The target is the Ubiquitin Mut7-C domain-containing protein from Desulfovibrionaceae.

Target sequence (possibly a single domain): MSSVIHLRAFMDLADTFRKKNWSNPKEVEVQGEITGLELLALLGLPEEMVEVIFVNGKAFTPPLAVLTGGDRVALAPPGVPGPYRVLLGFKKMEG

Starting minibinder: SPYGGYTRAELRAVVRESQERAVALVERMKNASPAERRRIERQLRRNFDRAAKILAANLSPSPAAARRALKNARKYLQFMIDVYKFRYLQ

Predicted complex (target, then binder):
């Protein structure tokens, strides 16, 4: 049973990883199944730094993300511009 | 502006077509040489940039806001490519 996720950081979070001397991707040990918020707490990352967590290619907000060892996980910061939020499915195009 | 004047239905079609094209481009990377991958990445950039131009022109409250939105969006082009690759390319 794998207890390790492979965690990628996008955009300014990649810079954060570099400043902390963390590899990107980084192997992170997790116990059992944890939420995205629990992952951020484990990493010591403020919740406001991460808007989206990708788990095995699917996008979630941190409270809704659920992950376990072996998962491919990625963190994306806030600030994705409106047009690209629409293209990613984070925002519906409303008039 | 050549990018304005879209109805909401037309904008939804632009989004759908851009998303479908991006997935198809990423799928082609699976068997691509390094040179072909670089060409596909340029096509992905054009695809996302074109959609961003159209969306910015039609959803922004002013031409100045559209230009700012597009300038900001261009900073995220590599992010968009990386996300689509992460989601659709194993």
């Amino acid at each position: 049973m794998s207890s390790v996720i492979h965690l990628r950081a996008f955009m300014d979070l990649a810079d954060t990883f570099r400043k902390k001397n963390w590899s990107n991707p980084k192997e992170v040990e997790v116990q059992g199944e944890i939420t995205g918020l629990e992952l951020l707490a484990l990493l010591g990352l403020p919740e406001e730094m991460v808007e989206v967590i990708f788990v095995n290619g699917k996008a979630f907000t941190p409270p809704l993300a659920v992950l376990t060892g072996g998962d491919r996980v990625a963190l994306a910061p806030p600030g994705v511009p409106g047009p690209y939020r629409v293209l990613l499915g984070f925002k519906k195009m409303e008039g | 502006s050549p990018y304005g004047g879209y109805t909401r239905a037309e904008l939804r079609a632009v989004v759908r077509e851009s998303q479908e094209r991006a997935v198809a481009l990423v799928e082609r990377m699976k068997n691509a040489s390094p040179a072909e991958r670089r060409r596909i990445e340029r096509q992905l950039r054009r695809n996302f940039d074109r959609a961003a131009k159209i969306l910015a022109a039609n959803l922004s409250p002013s031409p100045a806001a559209a230009r700012r939105a597009l300038k900001n969006a261009r900073k995220y082009l590599q992010f968009m490519i990386d996300v689509y690759k992460f989601r659709y390319l194993q």

Every structure here was computed, and every effect comes from comparing predicted interfaces rather than from measurement.

What the first change, M80Y, did was sharply reduce predicted binding. In the starting design, Met80 on the binder's fourth helix lay against the target's Tyr84, Leu87 and Leu88. With tyrosine there, the binder could not be placed reliably, so there were no new contacts to inspect. A rigid aromatic ring was probably too bulky for a space that suited flexible methionine. The starting design remained the incumbent.

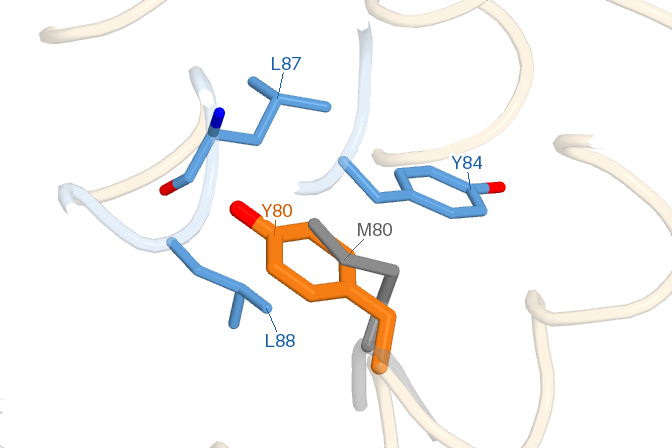
M80Y beside target Tyr84, Leu87 and Leu88, with the old side chain in gray, the new one in orange and target residues in blue. In every panel, a dashed line is a polar contact in that particular model; the discussion ignores those that don't recur across predictions.

The R12M variant was set against the incumbent, and its predicted binding was about the same. Arginine and methionine at this first-helix position both leaned on target Met93, suggesting that either long side chain could supply that contact. The change was not kept.

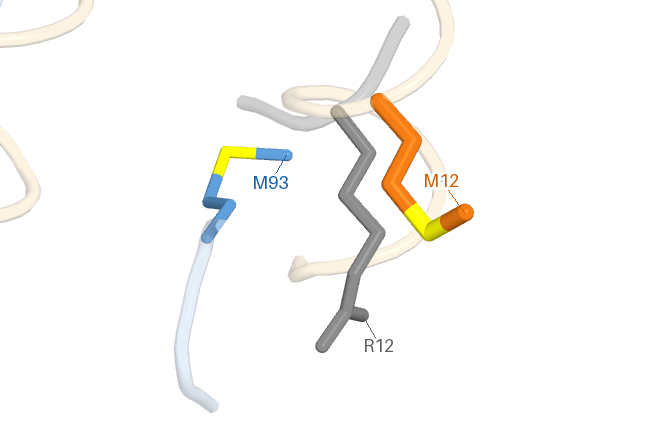
R12M next to target Met93.

The next step made the change L77D in the fourth helix, and the predicted outcome was an improvement. Both leucine and aspartate only grazed target Tyr84, so the local contacts did not explain it. Elsewhere, binder Leu55, Ala69 and Lys75 picked up target Leu87, Pro83 and Met11, respectively, while some contacts with target Tyr84 and Gly79 disappeared. The binder may have settled a little differently. This variant became the incumbent.

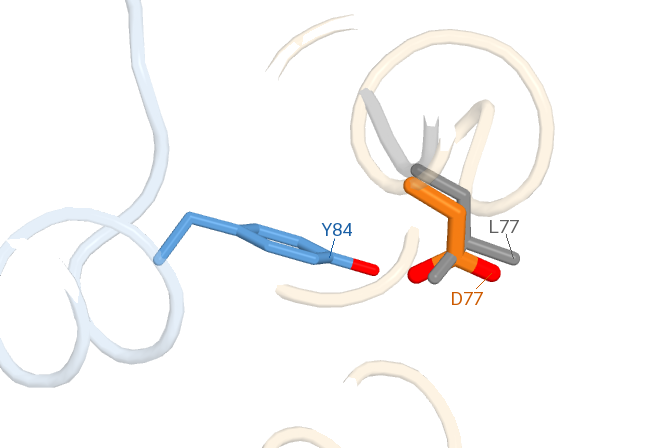
L77D and target Tyr84.

The complex with the binder bearing A51I was predicted to be looser than the incumbent's. Isoleucine, on the second helix, touched target Leu87 as alanine had. Binder Phe48 now reached that leucine too, but binder Leu55 lost it. The larger, branched side chain may have disturbed the packing around it, and Ala51 stayed.

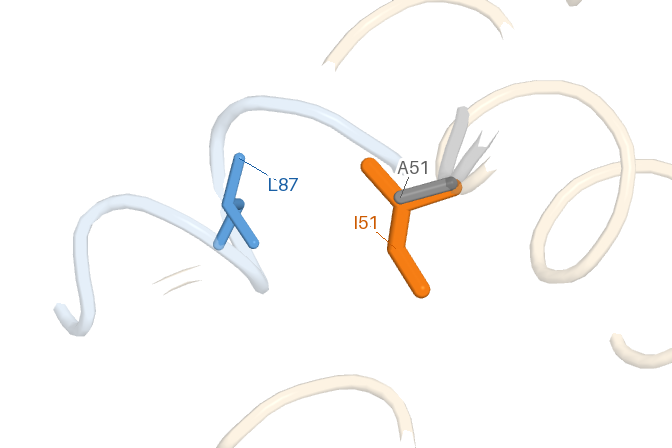
A51I beside target Leu87.

V15G, in the binder's first helix, weakened modelled binding. Valine had rested against target Val86 and Met93, whereas glycine merely brushed target Leu87. Removing the side chain likely cost useful hydrophobic contact, and glycine also tends to destabilize helices. A new hydrogen bond from binder Gln19 to the backbone of target Val86 was evidently not enough to compensate.

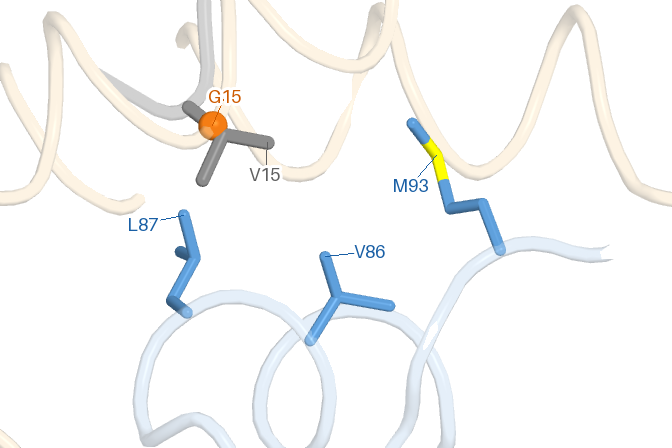
V15G with target Val86, Leu87 and Met93.

What F79M did, basically, was cut predicted binding by a large margin. From the fourth helix, Phe79 had reached target Phe10, Met11, Ala76, Val80 and Leu88. Methionine held on to part of this patch but lost Ala76 and Leu88. Being hydrophobic was apparently insufficient here, as spanning the patch seemed to take the breadth of a ring.

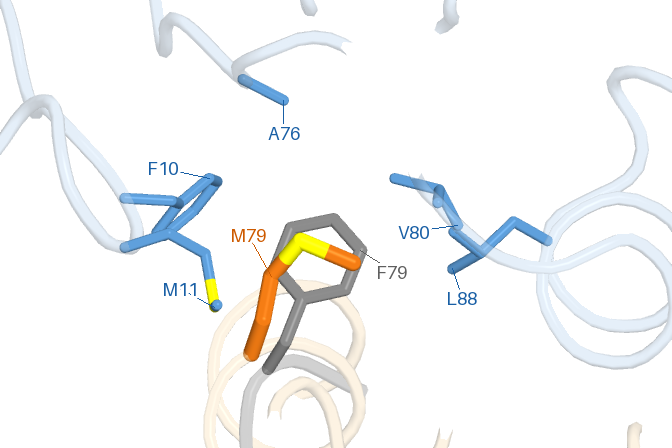
F79M among target Phe10, Met11, Ala76, Val80 and Leu88.

R12M was then tried on the incumbent carrying Asp77, and its predicted binding proved inferior. Methionine again kept the contact with target Met93, but binder Lys75 lost both its contact with target Met11 and a salt bridge to target Asp12. The starting design had lacked those interactions, which might explain why the same change had cost nothing earlier. Arg12 was retained.

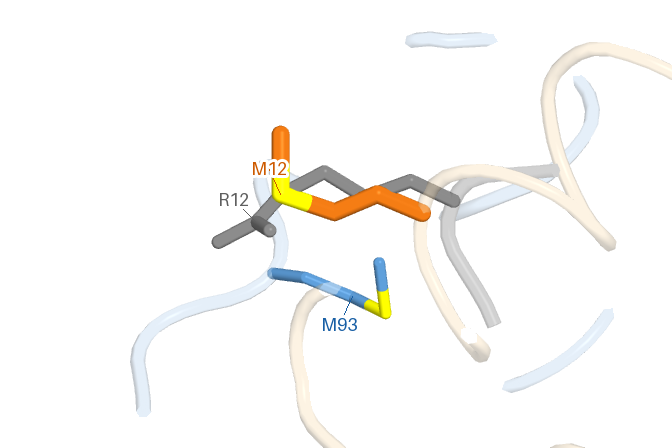
R12M in the Asp77 background, with target Met93.

Another change was made to the binder, D77T, and the computed result was a decline in binding. Where aspartate had hardly reached target Tyr84, threonine sat against it and formed a hydrogen bond. However, binder Ala69 left target Pro83, and binder Lys75 left target Met11 and Asp12. The local gain may have come at the expense of the wider fit, so Asp77 stayed.

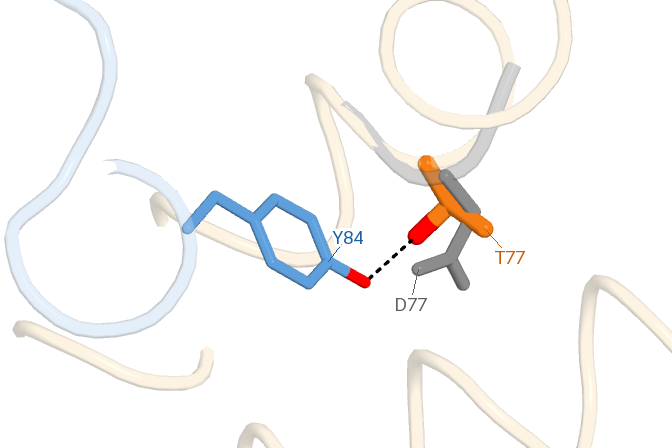
D77T next to target Tyr84.

With R12N, the modelled complex was likely looser than with the incumbent. The shorter, neutral asparagine still touched target Met93, so that contact did not account for the result. As with methionine in this background, the salt bridge between binder Lys75 and target Asp12 vanished, hinting at an indirect effect of replacing the arginine.

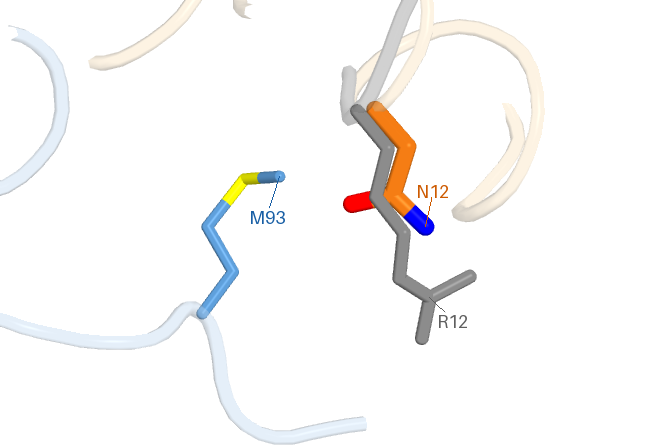
R12N beside target Met93.

A69M, in the binder's third helix, left predicted binding about where it was. Methionine met target Pro83 just as alanine had. Binder Ala73 and Tyr76 gained contacts, while binder Leu55 and Lys75 lost some, and these shifts may have cancelled out. The salt bridge to target Asp12 was among the losses, so its absence did not always mean a weaker prediction. The change was dropped.

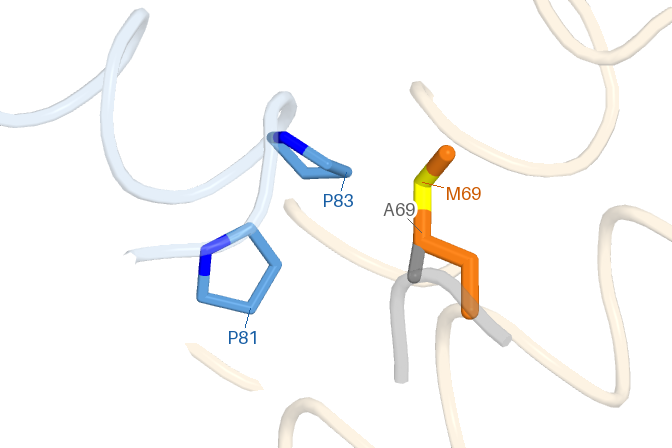
A69M with target Pro81 and Pro83.

What Q90Y did was leave expected binding essentially as it stood. Glutamine, in the loop at the binder's C-terminus, had only skimmed target Arg72, and tyrosine lay against target Arg8 instead. The binder's own Arg8 also gained a hydrogen bond to the backbone of target Glu94. A contact made from a potentially mobile chain end may be worth little, and Gln90 was kept.

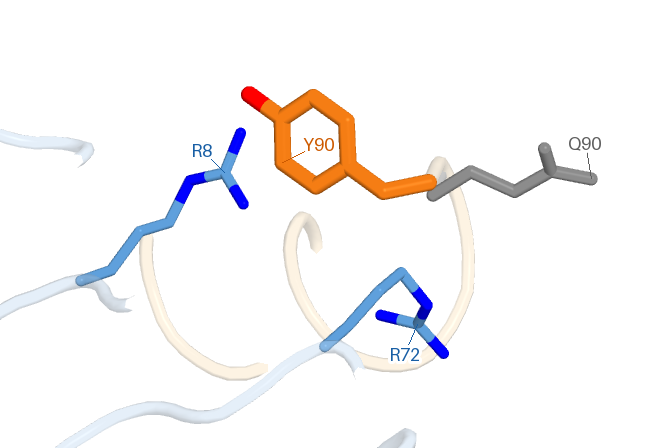
Q90Y near target Arg8 and Arg72.

The M80L variant was compared with the incumbent, and its predicted binding was superior. Leucine touched the same target residues as methionine, namely Tyr84, Leu87 and Leu88, and no contacts changed elsewhere. The gain presumably came from the quality of the fit: leucine is close to methionine in size but has less flexibility to lose on binding, and it avoids the bulk of the tyrosine tried earlier. The new incumbent carried both L77D and M80L.

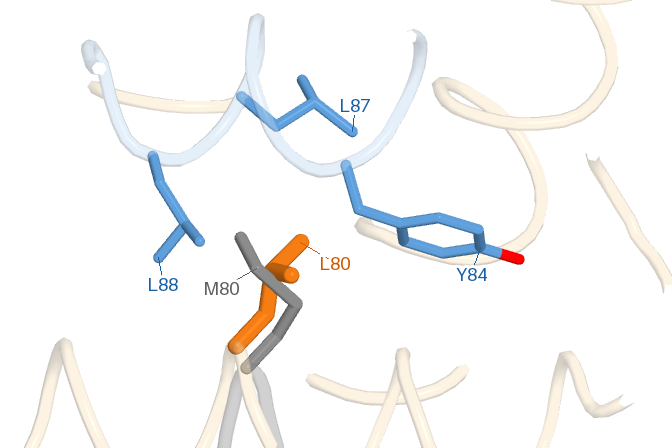
M80L among target Tyr84, Leu87 and Leu88.

The following step, D77L, restored the original leucine, and the predicted outcome was no real change. Leucine now rested on target Tyr84, which aspartate had scarcely touched. Aspartate's earlier advantage was therefore not evident with Leu80 about a helical turn away, suggesting that its value depended on its neighbours. With nothing gained, the incumbent kept Asp77.

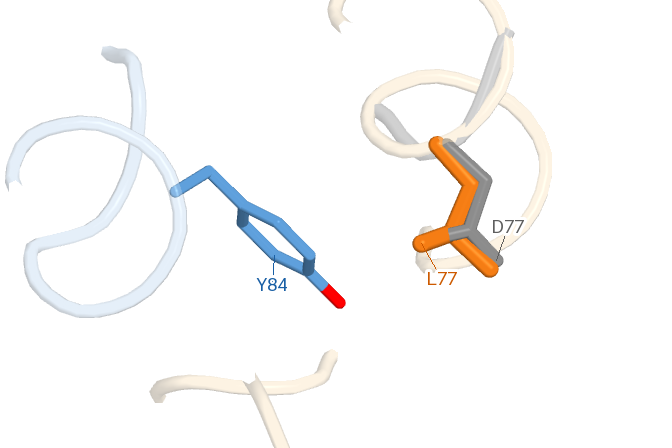
D77L and target Tyr84.

The complex bearing Y84K, a change to the binder's own Tyr84 in the fourth helix, was predicted to be about as tight as the incumbent's. Tyrosine had hydrogen-bonded to the backbone of target Leu87, while lysine found no lasting partner. Other contacts shuffled, with binder Phe79, for example, trading target Val80 for Phe54. The hydrogen bond seemed either dispensable or compensated for, and the change was not carried forward.

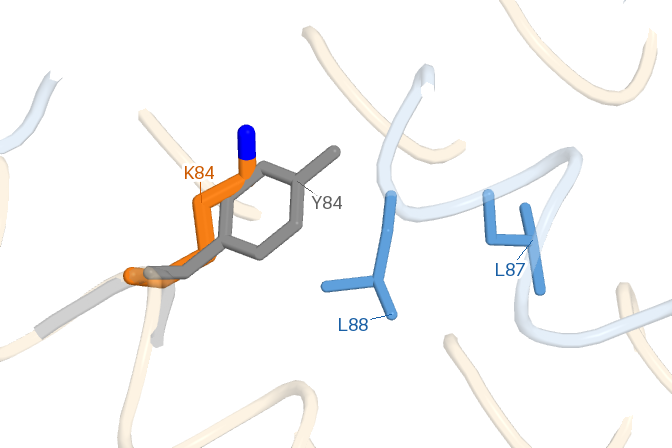
Binder change Y84K beside target Leu87 and Leu88.

F86V, near the end of the binder's fourth helix, greatly weakened predicted binding. Phenylalanine had spread across the target's strands, touching Arg8, Phe10, Phe54, Arg72, Val73 and Ala74, as well as Gly57 in a loop. Valine kept the backbone hydrogen bond to target Arg72, but its packing shrank to target Arg8 and Phe10. It was most likely too short to cover the surface that the ring had buried.

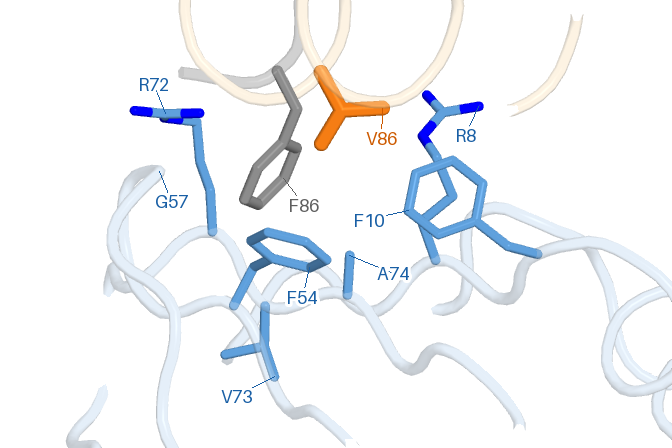
F86V with target Arg8, Phe10, Phe54, Gly57, Arg72, Val73 and Ala74.

The change L70H was made in the third helix, and the outcome was a steep decline in computed binding. Leucine had only grazed target Tyr84 and histidine made no consistent target contact, so direct contacts explained little. Binder Leu55, Ala69 and Lys75 lost their hold on target Leu87, Pro83 and Met11, respectively. Leu70 may have helped position the binder's helices in a way that a polar ring could not.

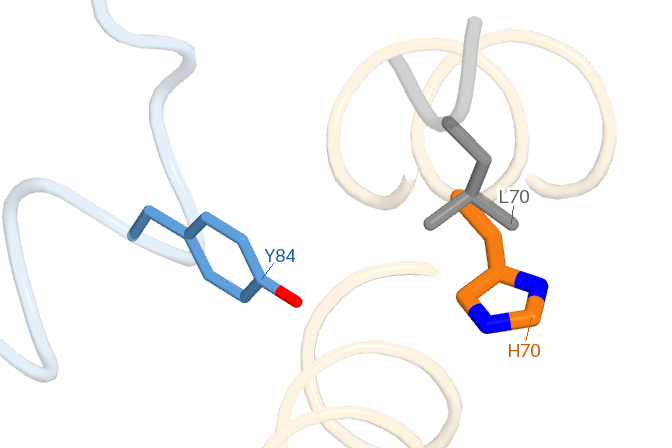
L70H near target Tyr84.

The best design overall carried L77D and M80L. It had a confidently modelled interface and was predicted to bind far better than the starting design.

Final sequence: SPYGGYTRAELRAVVRESQERAVALVERMKNASPAERRRIERQLRRNFDRAAKILAANLSPSPAAARRALKNARKYDQFLIDVYKFRYLQ

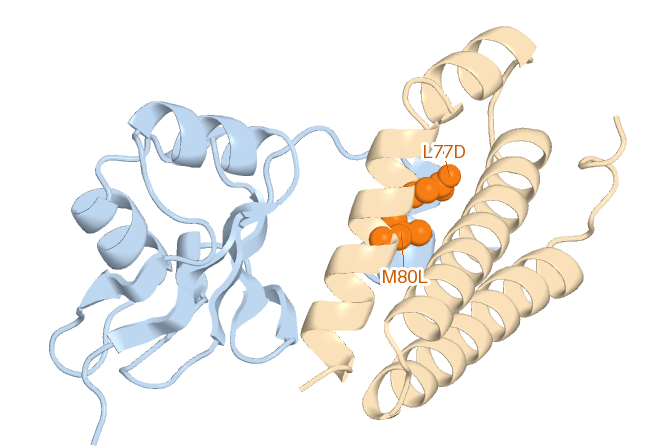
The whole final complex, with the target in pale blue, the binder in pale orange and the changed side chains, Asp77 and Leu80, as orange spheres.

For this target, the predictions favored a binder that laid a hydrophobic helix face across the target's strands and its helical patch of Tyr84, Leu87 and Leu88. On the binder, that meant broad aromatic rings at 79 and 86 and a medium-sized aliphatic side chain at 80, where leucine was the best of those tried. Binder Tyr76 and Val83 completed that face, though neither was varied. Around it, the predictions favored a binder with valine at 15, a small residue at 51, leucine at 70 and, once Asp77 was present, arginine at 12. Aspartate at 77 beat threonine, but leucine matched it alongside Leu80. Binder positions 69, 84 and 90 each tolerated the one replacement tried.

The changes to avoid most, by these predictions, were removing either phenylalanine ring, putting tyrosine at 80 and putting histidine at 70. Glycine at 15 and extra bulk at 51 carried smaller but clear costs, and an added hydrogen bond or edge contact was no guarantee of tighter predicted binding.